The starting design is an antibody Fv set against AlpA, a phage transcriptional regulator from Desulfovibrio. Every complex described here is a model, and every binding outcome is a prediction drawn from it, not a measurement.

Target: MTTHEIMAIPPAIPLEGFVRTKQVLQMFPIGRTTLWRKIRAGKFPKPRKLGPKTSVWDVAELRALKDSIMREDGNEQF

Starting design: VH: QVQLQESGPGLVAPSQSLSITCTVSGFSLTDRSVNWVRQPPGKGLEWLGMISDDGKTAYNSALKSRLSISKDNSKSQVFLKMNSLHTDDTARYYCARKNLHYLDYWGQGTTVTVSS VL: DIVLTQSPASLSASVGETVTITCRASGNVGVFLAWYQQKQGKSPQLLVYYAKILADGVPSRFSGSGSGTQYSLKINSLQPDDFGSYYCQHMERGATFGGGTKLEIK

The predicted pose of the binder on its target:
Amino acid sequence: MTTHEIMAIPPAIPLEGFVRTKQVLQMFPIGRTTLWRKIRAGKFPKPRKLGPKTSVWDVAELRALKDSIMREDGNEQF
Amino acid sequence: QVQLQESGPGLVAPSQSLSITCTVSGFSLTDRSVNWVRQPPGKGLEWLGMISDDGKTAYNSALKSRLSISKDNSKSQVFLKMNSLHTDDTARYYCARKNLHYLDYWGQGTTVTVSS
Amino acid sequence: DIVLTQSPASLSASVGETVTITCRASGNVGVFLAWYQQKQGKSPQLLVYYAKILADGVPSRFSGSGSGTQYSLKINSLQPDDFGSYYCQHMERGATFGGGTKLEIK
């Protein structure tokens, strides 16, 4: 195992606060293009702006979405 | 800019049918569900039904036998039809866009009065 | 079918007061509860979704809470612009609204 392989432990998703696109895709393992298509379709939360180039998601909102997917029995496709 | 606008007949006689058109802009009907909600004068909001991005519909169970929702994706229009009108159907009728599990954009509504 | 029961049906309060409006669901609705504000003669506007997340542009003096079958909307330090009607809403497959709460100036 090389040094860079040992260093590849993925960062934890915080219980509260904000995350960026990379962490969102860790939590919802879909492609980046799929993420933005779902946002356009109103099936994934839009990011919030903390600054002009800083787009983040509220973890609480992402958890609510995760709960909705696990709760639904195929009524609305994710 | 997302907009929804309702257009309806204004005054309709009892026992006849109501037809309302919701014209949308700023999004595609192939991407989003549109819902219908009404509000009788001085009363609360009542969900009527919806048409999904893929054309499937769902209706308020109390009104289902009288309601029909359809759309024309190419014209950006959603249609509400209600048969066998009663005076109790007098209300302001709204169309609204679904986002996740709530309605994020609403039209201004159109008032329909059912009276002889 | 889920039924939402709001209370009170109407409420009078003064500017600067704190008020709480409740919504009880006939079954577990989880996080799928939203709150809307409707001012006289206007369309409803989203205030809170997923029980407690504020919609864009909503002042922090509004807050939503609850889970399961019991939910609340709290408005701290009422402003003149806050008077109007408030509705809770559940939406998964279909939708339903609570009966509404009319908030009037005392």

Binder residues carry H: or L: for the heavy or light chain, and target residues have no prefix. Numbering is sequential along each chain.

The heavy chain sits over a helix end at R40 and A41 and the loop that follows, from G42 to P45. H:R32 and H:L100 hydrogen-bond to the backbone here, while H:D53 and H:K98 form salt bridges with K43 and E76. The light chain lies along the helix bearing E61, A64 and S68, and its CDR-L3 reaches R71 and N75 in the loop beyond.

## Round 1: L:F32Y

L:F32, in CDR-L1, rests against S68 and R71. The predicted verdict on L:F32Y is a large improvement, and it becomes the current lead.

The tyrosine packs against A64 and S68 and hydrogen-bonds to the backbone of both, although packing against R71 is lost here and at L:E92. The added hydroxyl probably explains the gain, fastening the ring to the helix in a way phenylalanine cannot.

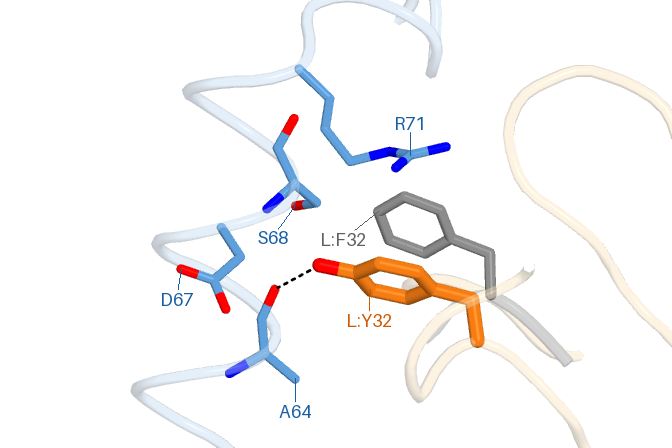
L:F32Y beside target A64, D67, S68 and R71, with the old side chain gray, the new one orange and target residues blue. Only one of the repeated predictions is pictured each time, with dashes for its possible hydrogen bonds; the text follows the consensus of the predictions, so the two can differ.

## Round 2: H:L100V

H:L100, in CDR-H3, makes a backbone-to-backbone hydrogen bond with G42 and lies across K43, F44 and P45. The H:L100V variant is predicted to be far less able to bind than the current lead, and is dropped.

Valine keeps the backbone bond but packs only on F44. Shorter and branched close to the main chain, it apparently cannot cover the loop as leucine does. New contacts elsewhere, with R48, D67 and S68, do not make up the loss.

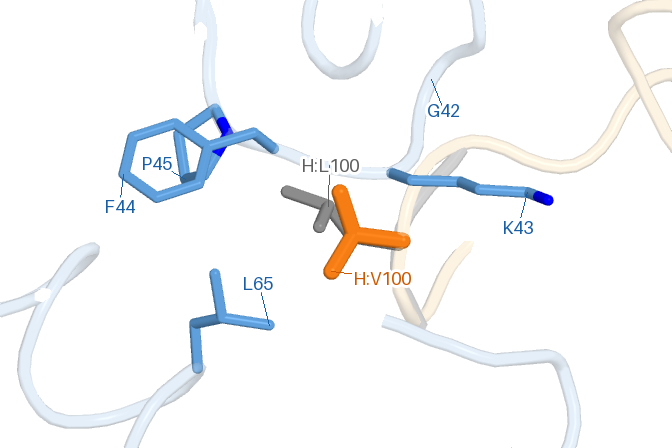
H:L100V with target G42, K43, F44, P45 and L65.

## Round 3: H:R32N/H:L100V/L:L54T

H:R32, in CDR-H1, bonds to the backbone of R40 and A41 and packs against A41 and G42. H:L100 covers the adjoining loop, and L:L54 in CDR-L2 only grazes R48. Against the current lead, this variant loses heavily on predicted affinity.

No reliable pose emerges, so there are no new contacts to read. The valine is already costly alone, and asparagine may fall short of the backbone that arginine reaches, but the blame cannot be divided.

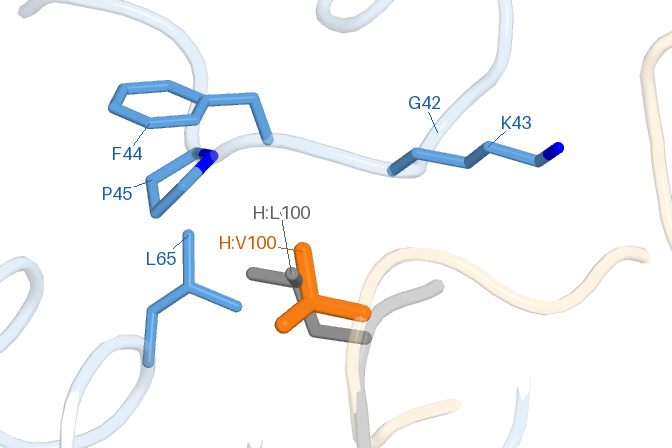
The H:L100V change with target G42, K43, F44, P45 and L65.

## Round 4: H:S33P

H:S33, in CDR-H1, hydrogen-bonds to E76 in the current lead. Bearing H:S33P, the binder is expected to bind less strongly, so serine stays.

Proline makes no lasting contact with the target. It has no hydrogen to donate to the carboxylate, and its ring may also constrain the backbone next to H:R32.

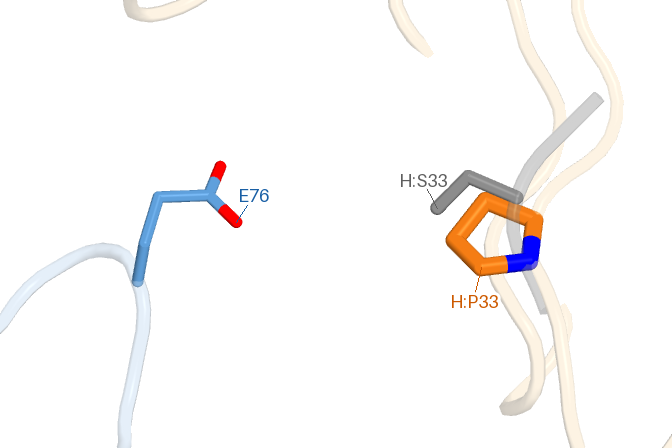
H:S33P with target E76.

## Round 5: L:Y49M

L:Y49 is a framework residue that both packs against E61 and hydrogen-bonds to it. The sequence containing L:Y49M binds more loosely in the prediction and is set aside.

Methionine merely brushes R48 and E61, and L:V31 loses its hold on A64. This charged patch seems to prefer a flat ring with a polar tip to a flexible, nonpolar chain.

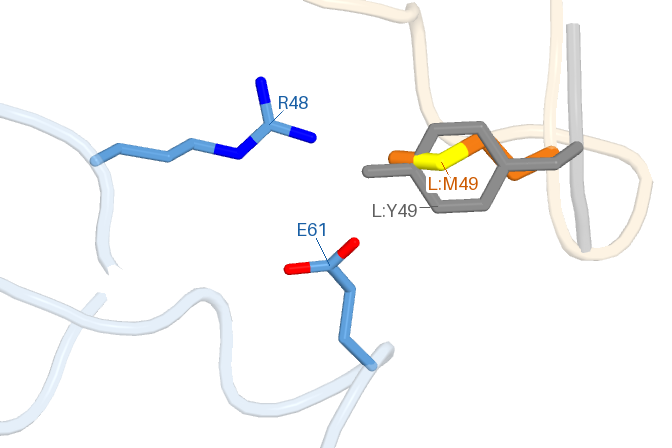
L:Y49M with target R48 and E61.

## Round 6: H:D53T/L:L54I/L:R93A

H:D53, in CDR-H2, forms a salt bridge with K43 while sitting near the like charge of E76. L:L54 grazes R48, and L:R93 in CDR-L3 leans on N75. Following these changes, computed binding is much weaker, and the current lead stands.

The model finds no dependable placement. Threonine cannot pair with the charge on K43 and alanine is probably too short to reach N75, so either could contribute, but none of the changes is tested alone.

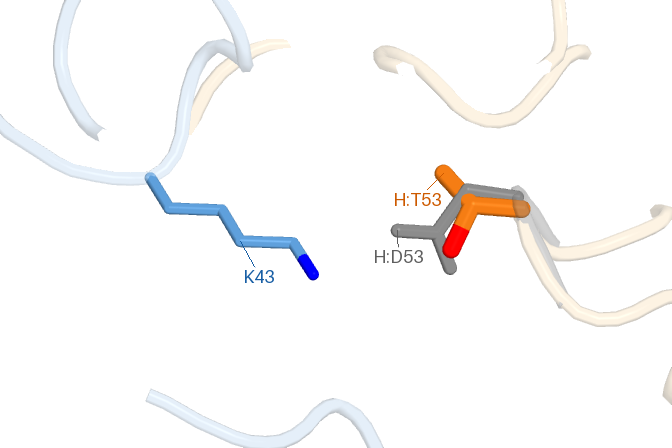
H:D53T with target K43, the variant laid onto the earlier design's pose.

## Round 7: H:D54G/L:Y32F/L:E92G

H:D54, in CDR-H2, has no stable target contact. L:Y32 bonds to the backbone of A64 and S68, and L:E92 in CDR-L3 pairs with R71 while lying near the acidic D73. Taken together, these changes are a predicted setback and are not kept.

The phenylalanine packs against A64, S68 and R71 without hydrogen bonds, and neither glycine engages the target. Undoing round 1 is a likely cause, and the missing salt bridge may add to it.

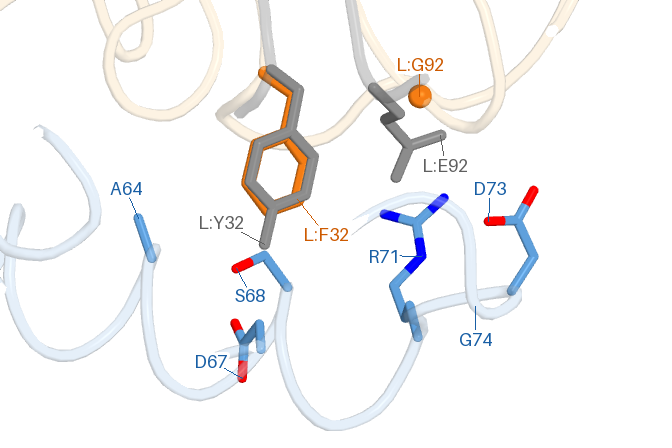
L:Y32F and L:E92G with target A64, D67, S68, R71, D73 and G74.

## Round 8: H:S52D

H:S52, in CDR-H2, makes only glancing contact with E76. The H:S52D variant is expected to bind about as well as the current lead, which stays in place.

The aspartate holds no contact of its own, while H:H101 picks up packing and a hydrogen bond with S68. An acid near E76 might repel it, but this position seems too peripheral for that to register.

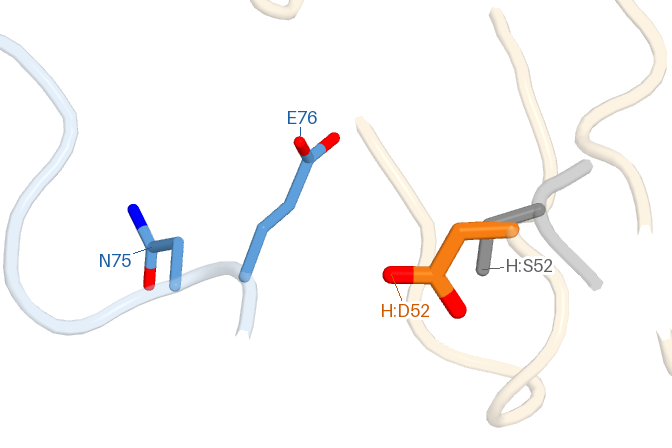
H:S52D with target N75 and E76.

## Round 9: H:A58T/L:Y32F/L:E92Y

H:A58, in CDR-H2, has no regular contact with the target. L:Y32 grips the helix backbone, and L:E92 bridges to R71. Set beside the current lead, this variant loses on predicted affinity and is discarded.

The threonine stays out of contact, and L:F32 again offers only packing, against S68 and R71. L:Y92 lies against R71 and D73 and hydrogen-bonds to D73. Those contacts apparently do not repay the lost backbone bonds and salt bridge, though the worth of L:Y92 alone remains unknown.

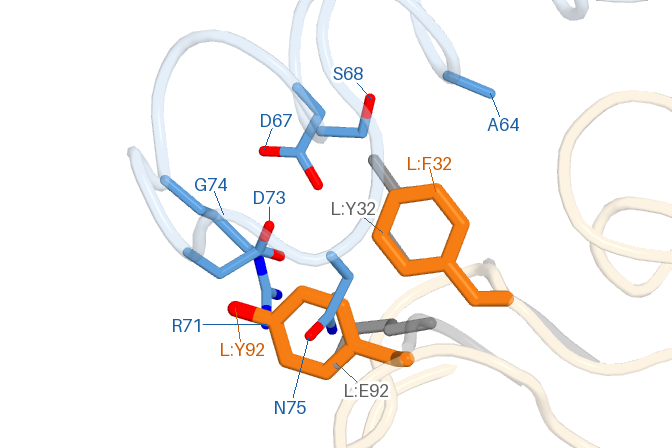
L:E92Y and L:Y32F with target A64, D67, S68, R71, D73, G74 and N75.

## Round 10: H:R32K

H:R32 lies against A41 and G42 and bonds to the backbone of R40 and A41. With lysine in its place, the binder is predicted to bind far less strongly, so arginine is retained.

The complex no longer settles into a credible pose. Lysine preserves the positive charge, so charge alone looks insufficient. Arginine's longer reach and flat guanidinium group probably suit the carbonyl oxygens exposed at the end of a helix.

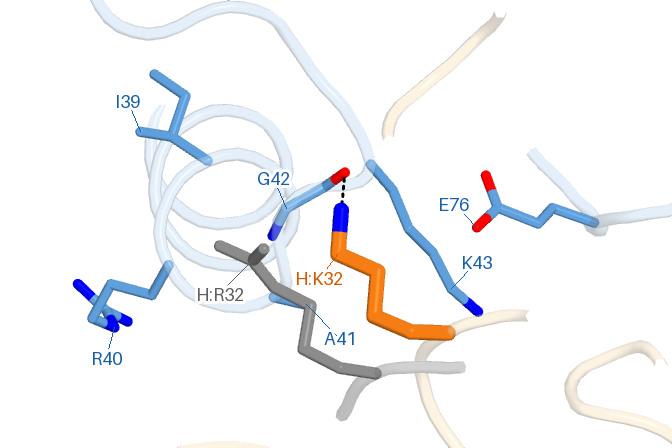
H:R32K with target I39, R40, A41, G42, K43 and E76.

## Round 11: H:R32Q/H:L100Q/L:V31I

H:R32 holds the helix end, H:L100 covers K43 to P45, and L:V31 in CDR-L1 touches A64. The sequence containing all three changes is modelled as binding much more loosely and goes no further.

Its placement is too uncertain to yield contacts. Glutamine lacks the guanidinium at H:32 and brings a polar amide to a nonpolar contact at H:100, either of which could hurt. L:V31I cannot be judged in this company.

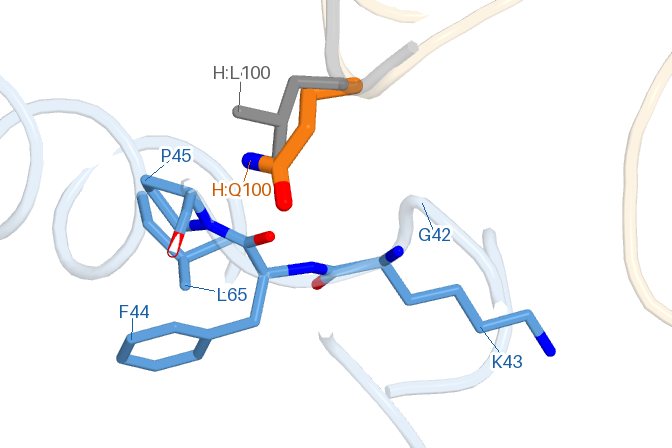
H:L100Q with target G42, K43, F44, P45 and L65.

## Round 12: H:S52R/H:K98E/L:Y50F

H:S52 skims E76, H:K98 in CDR-H3 packs against it and forms a salt bridge, and L:Y50 in CDR-L2 rests on E61 and A64. After these changes, the binder is expected to bind far more weakly, and none is carried forward.

Again there is no trustworthy pose. The charge reversal is the natural suspect, since it would face E76 with another acid, but the bulkier H:R52 or the hydroxyl lost from L:Y50 could share responsibility.

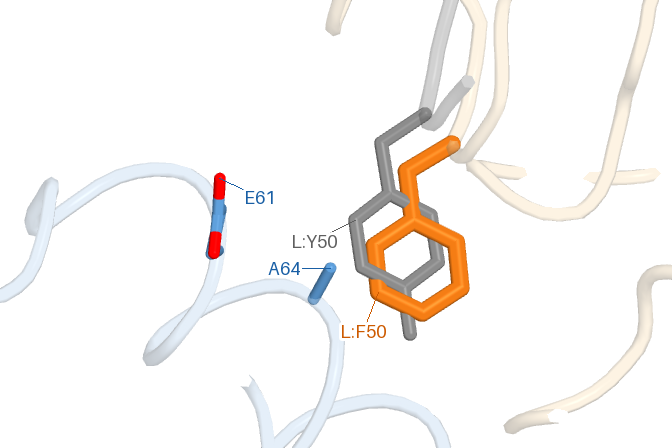
L:Y50F with target E61 and A64.

## Round 13: H:N99Q/H:L103F/L:V29I

H:N99, in CDR-H3, just reaches G42. Neither H:L103 in the same loop nor L:V29 in CDR-L1 has a persistent target contact. The computed result for this set is an improvement, and it becomes the current lead.

H:Q99 packs against G42 and hydrogen-bonds to the backbone of F44, while H:F103 and L:I29 remain out of contact. Elsewhere, L:Y49 gains a bond to R48, L:V31 leaves A64, and H:R97 comes near the like charge of K46. Glutamine's extra methylene plausibly brings its amide within bonding range, but the other changes may help by shaping their loops, so the credit belongs to the set.

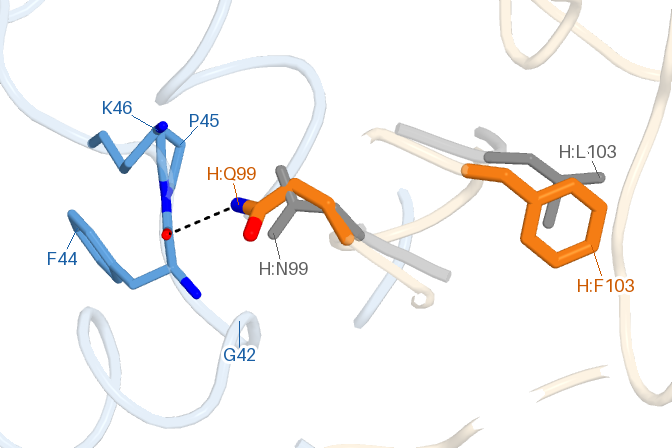
H:N99Q and H:L103F with target G42, F44, P45 and K46.

## Round 14: H:S52W

In the current lead, H:S52 has no consistent contact with the target. H:S52W is predicted to leave the binder about as able to bind as before, and is not adopted.

Even tryptophan only brushes N75. Along with the aspartate of round 8, this suggests a position with room to spare and little to grip.

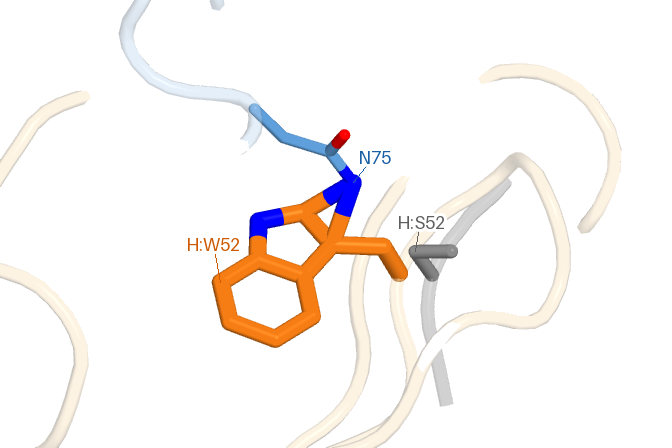
H:S52W with target N75.

## Round 15: H:H101R

H:H101, in CDR-H3, lightly touches S68 and E72. Against the current lead, H:H101R wins on predicted affinity and takes its place.

The arginine hydrogen-bonds to both the side chain and backbone of S68, forms a salt bridge with D73 and packs against N75. L:E92 and L:R93 also settle against D73 and G74. Arginine's length and charge seem to let it span helix and loop, outweighing the like charges that now lie close, its own with R71 and that of L:E92 with D73.

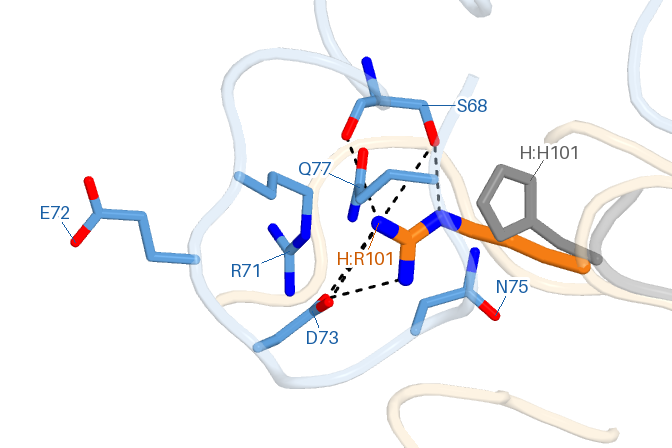
H:H101R with target S68, R71, E72, D73, N75 and Q77.

## Round 16: H:R32S

H:R32 now bonds to the backbone of R40 and still packs against A41 and G42. Bearing H:R32S, the binder has much weaker predicted binding, and the change is rejected.

No convincing pose survives. Serine is presumably too short to replace either the bond or the packing, and the contacts gained in earlier rounds do not compensate.

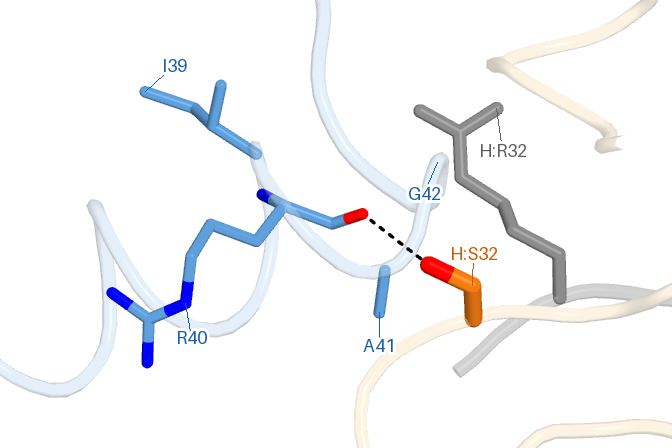
H:R32S with target I39, R40, A41 and G42.

## The final design

The best design overall is the lead from round 15, carrying H:N99Q/H:H101R/H:L103F/L:V29I/L:F32Y. It is predicted to bind far better than the start, and its interface is modelled with confidence.

Final design: VH: QVQLQESGPGLVAPSQSLSITCTVSGFSLTDRSVNWVRQPPGKGLEWLGMISDDGKTAYNSALKSRLSISKDNSKSQVFLKMNSLHTDDTARYYCARKQLRYFDYWGQGTTVTVSS VL: DIVLTQSPASLSASVGETVTITCRASGNIGVYLAWYQQKQGKSPQLLVYYAKILADGVPSRFSGSGSGTQYSLKINSLQPDDFGSYYCQHMERGATFGGGTKLEIK

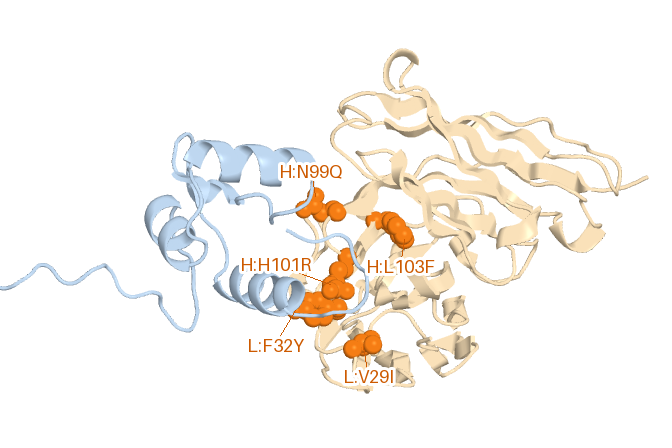
The whole final complex, with the target pale blue, the binder pale orange and side chains that differ from the start as orange spheres.

## What this target wants

The predictions favor side chains that reach the target's exposed backbone while packing against it. At R40 to G42, that means arginine at H:32, where every variant with a replacement loses its pose, even with lysine alone. Along G42 to P45, they favor leucine over valine at H:100, with glutamine at H:99 supported as part of a set.

On the helix from E61 to S68, tyrosine is preferred at both L:32 and L:49, probably because it combines a ring with a hydrogen-bonding tip. Arginine at H:101 links S68 to D73, and serine at H:33 does better than proline near E76.

Complementary charges surround these contacts: H:D31 with R40, H:D53 with K43, H:K98 with E76 and L:E92 with R71. They look worth keeping, though none is tested alone, whereas H:52 tolerates aspartate or tryptophan without predicted benefit. The models argue against shortening H:R32 or H:L100, giving up the hydroxyls at L:32 and L:49 and, more tentatively, turning an acid toward E76 at H:98.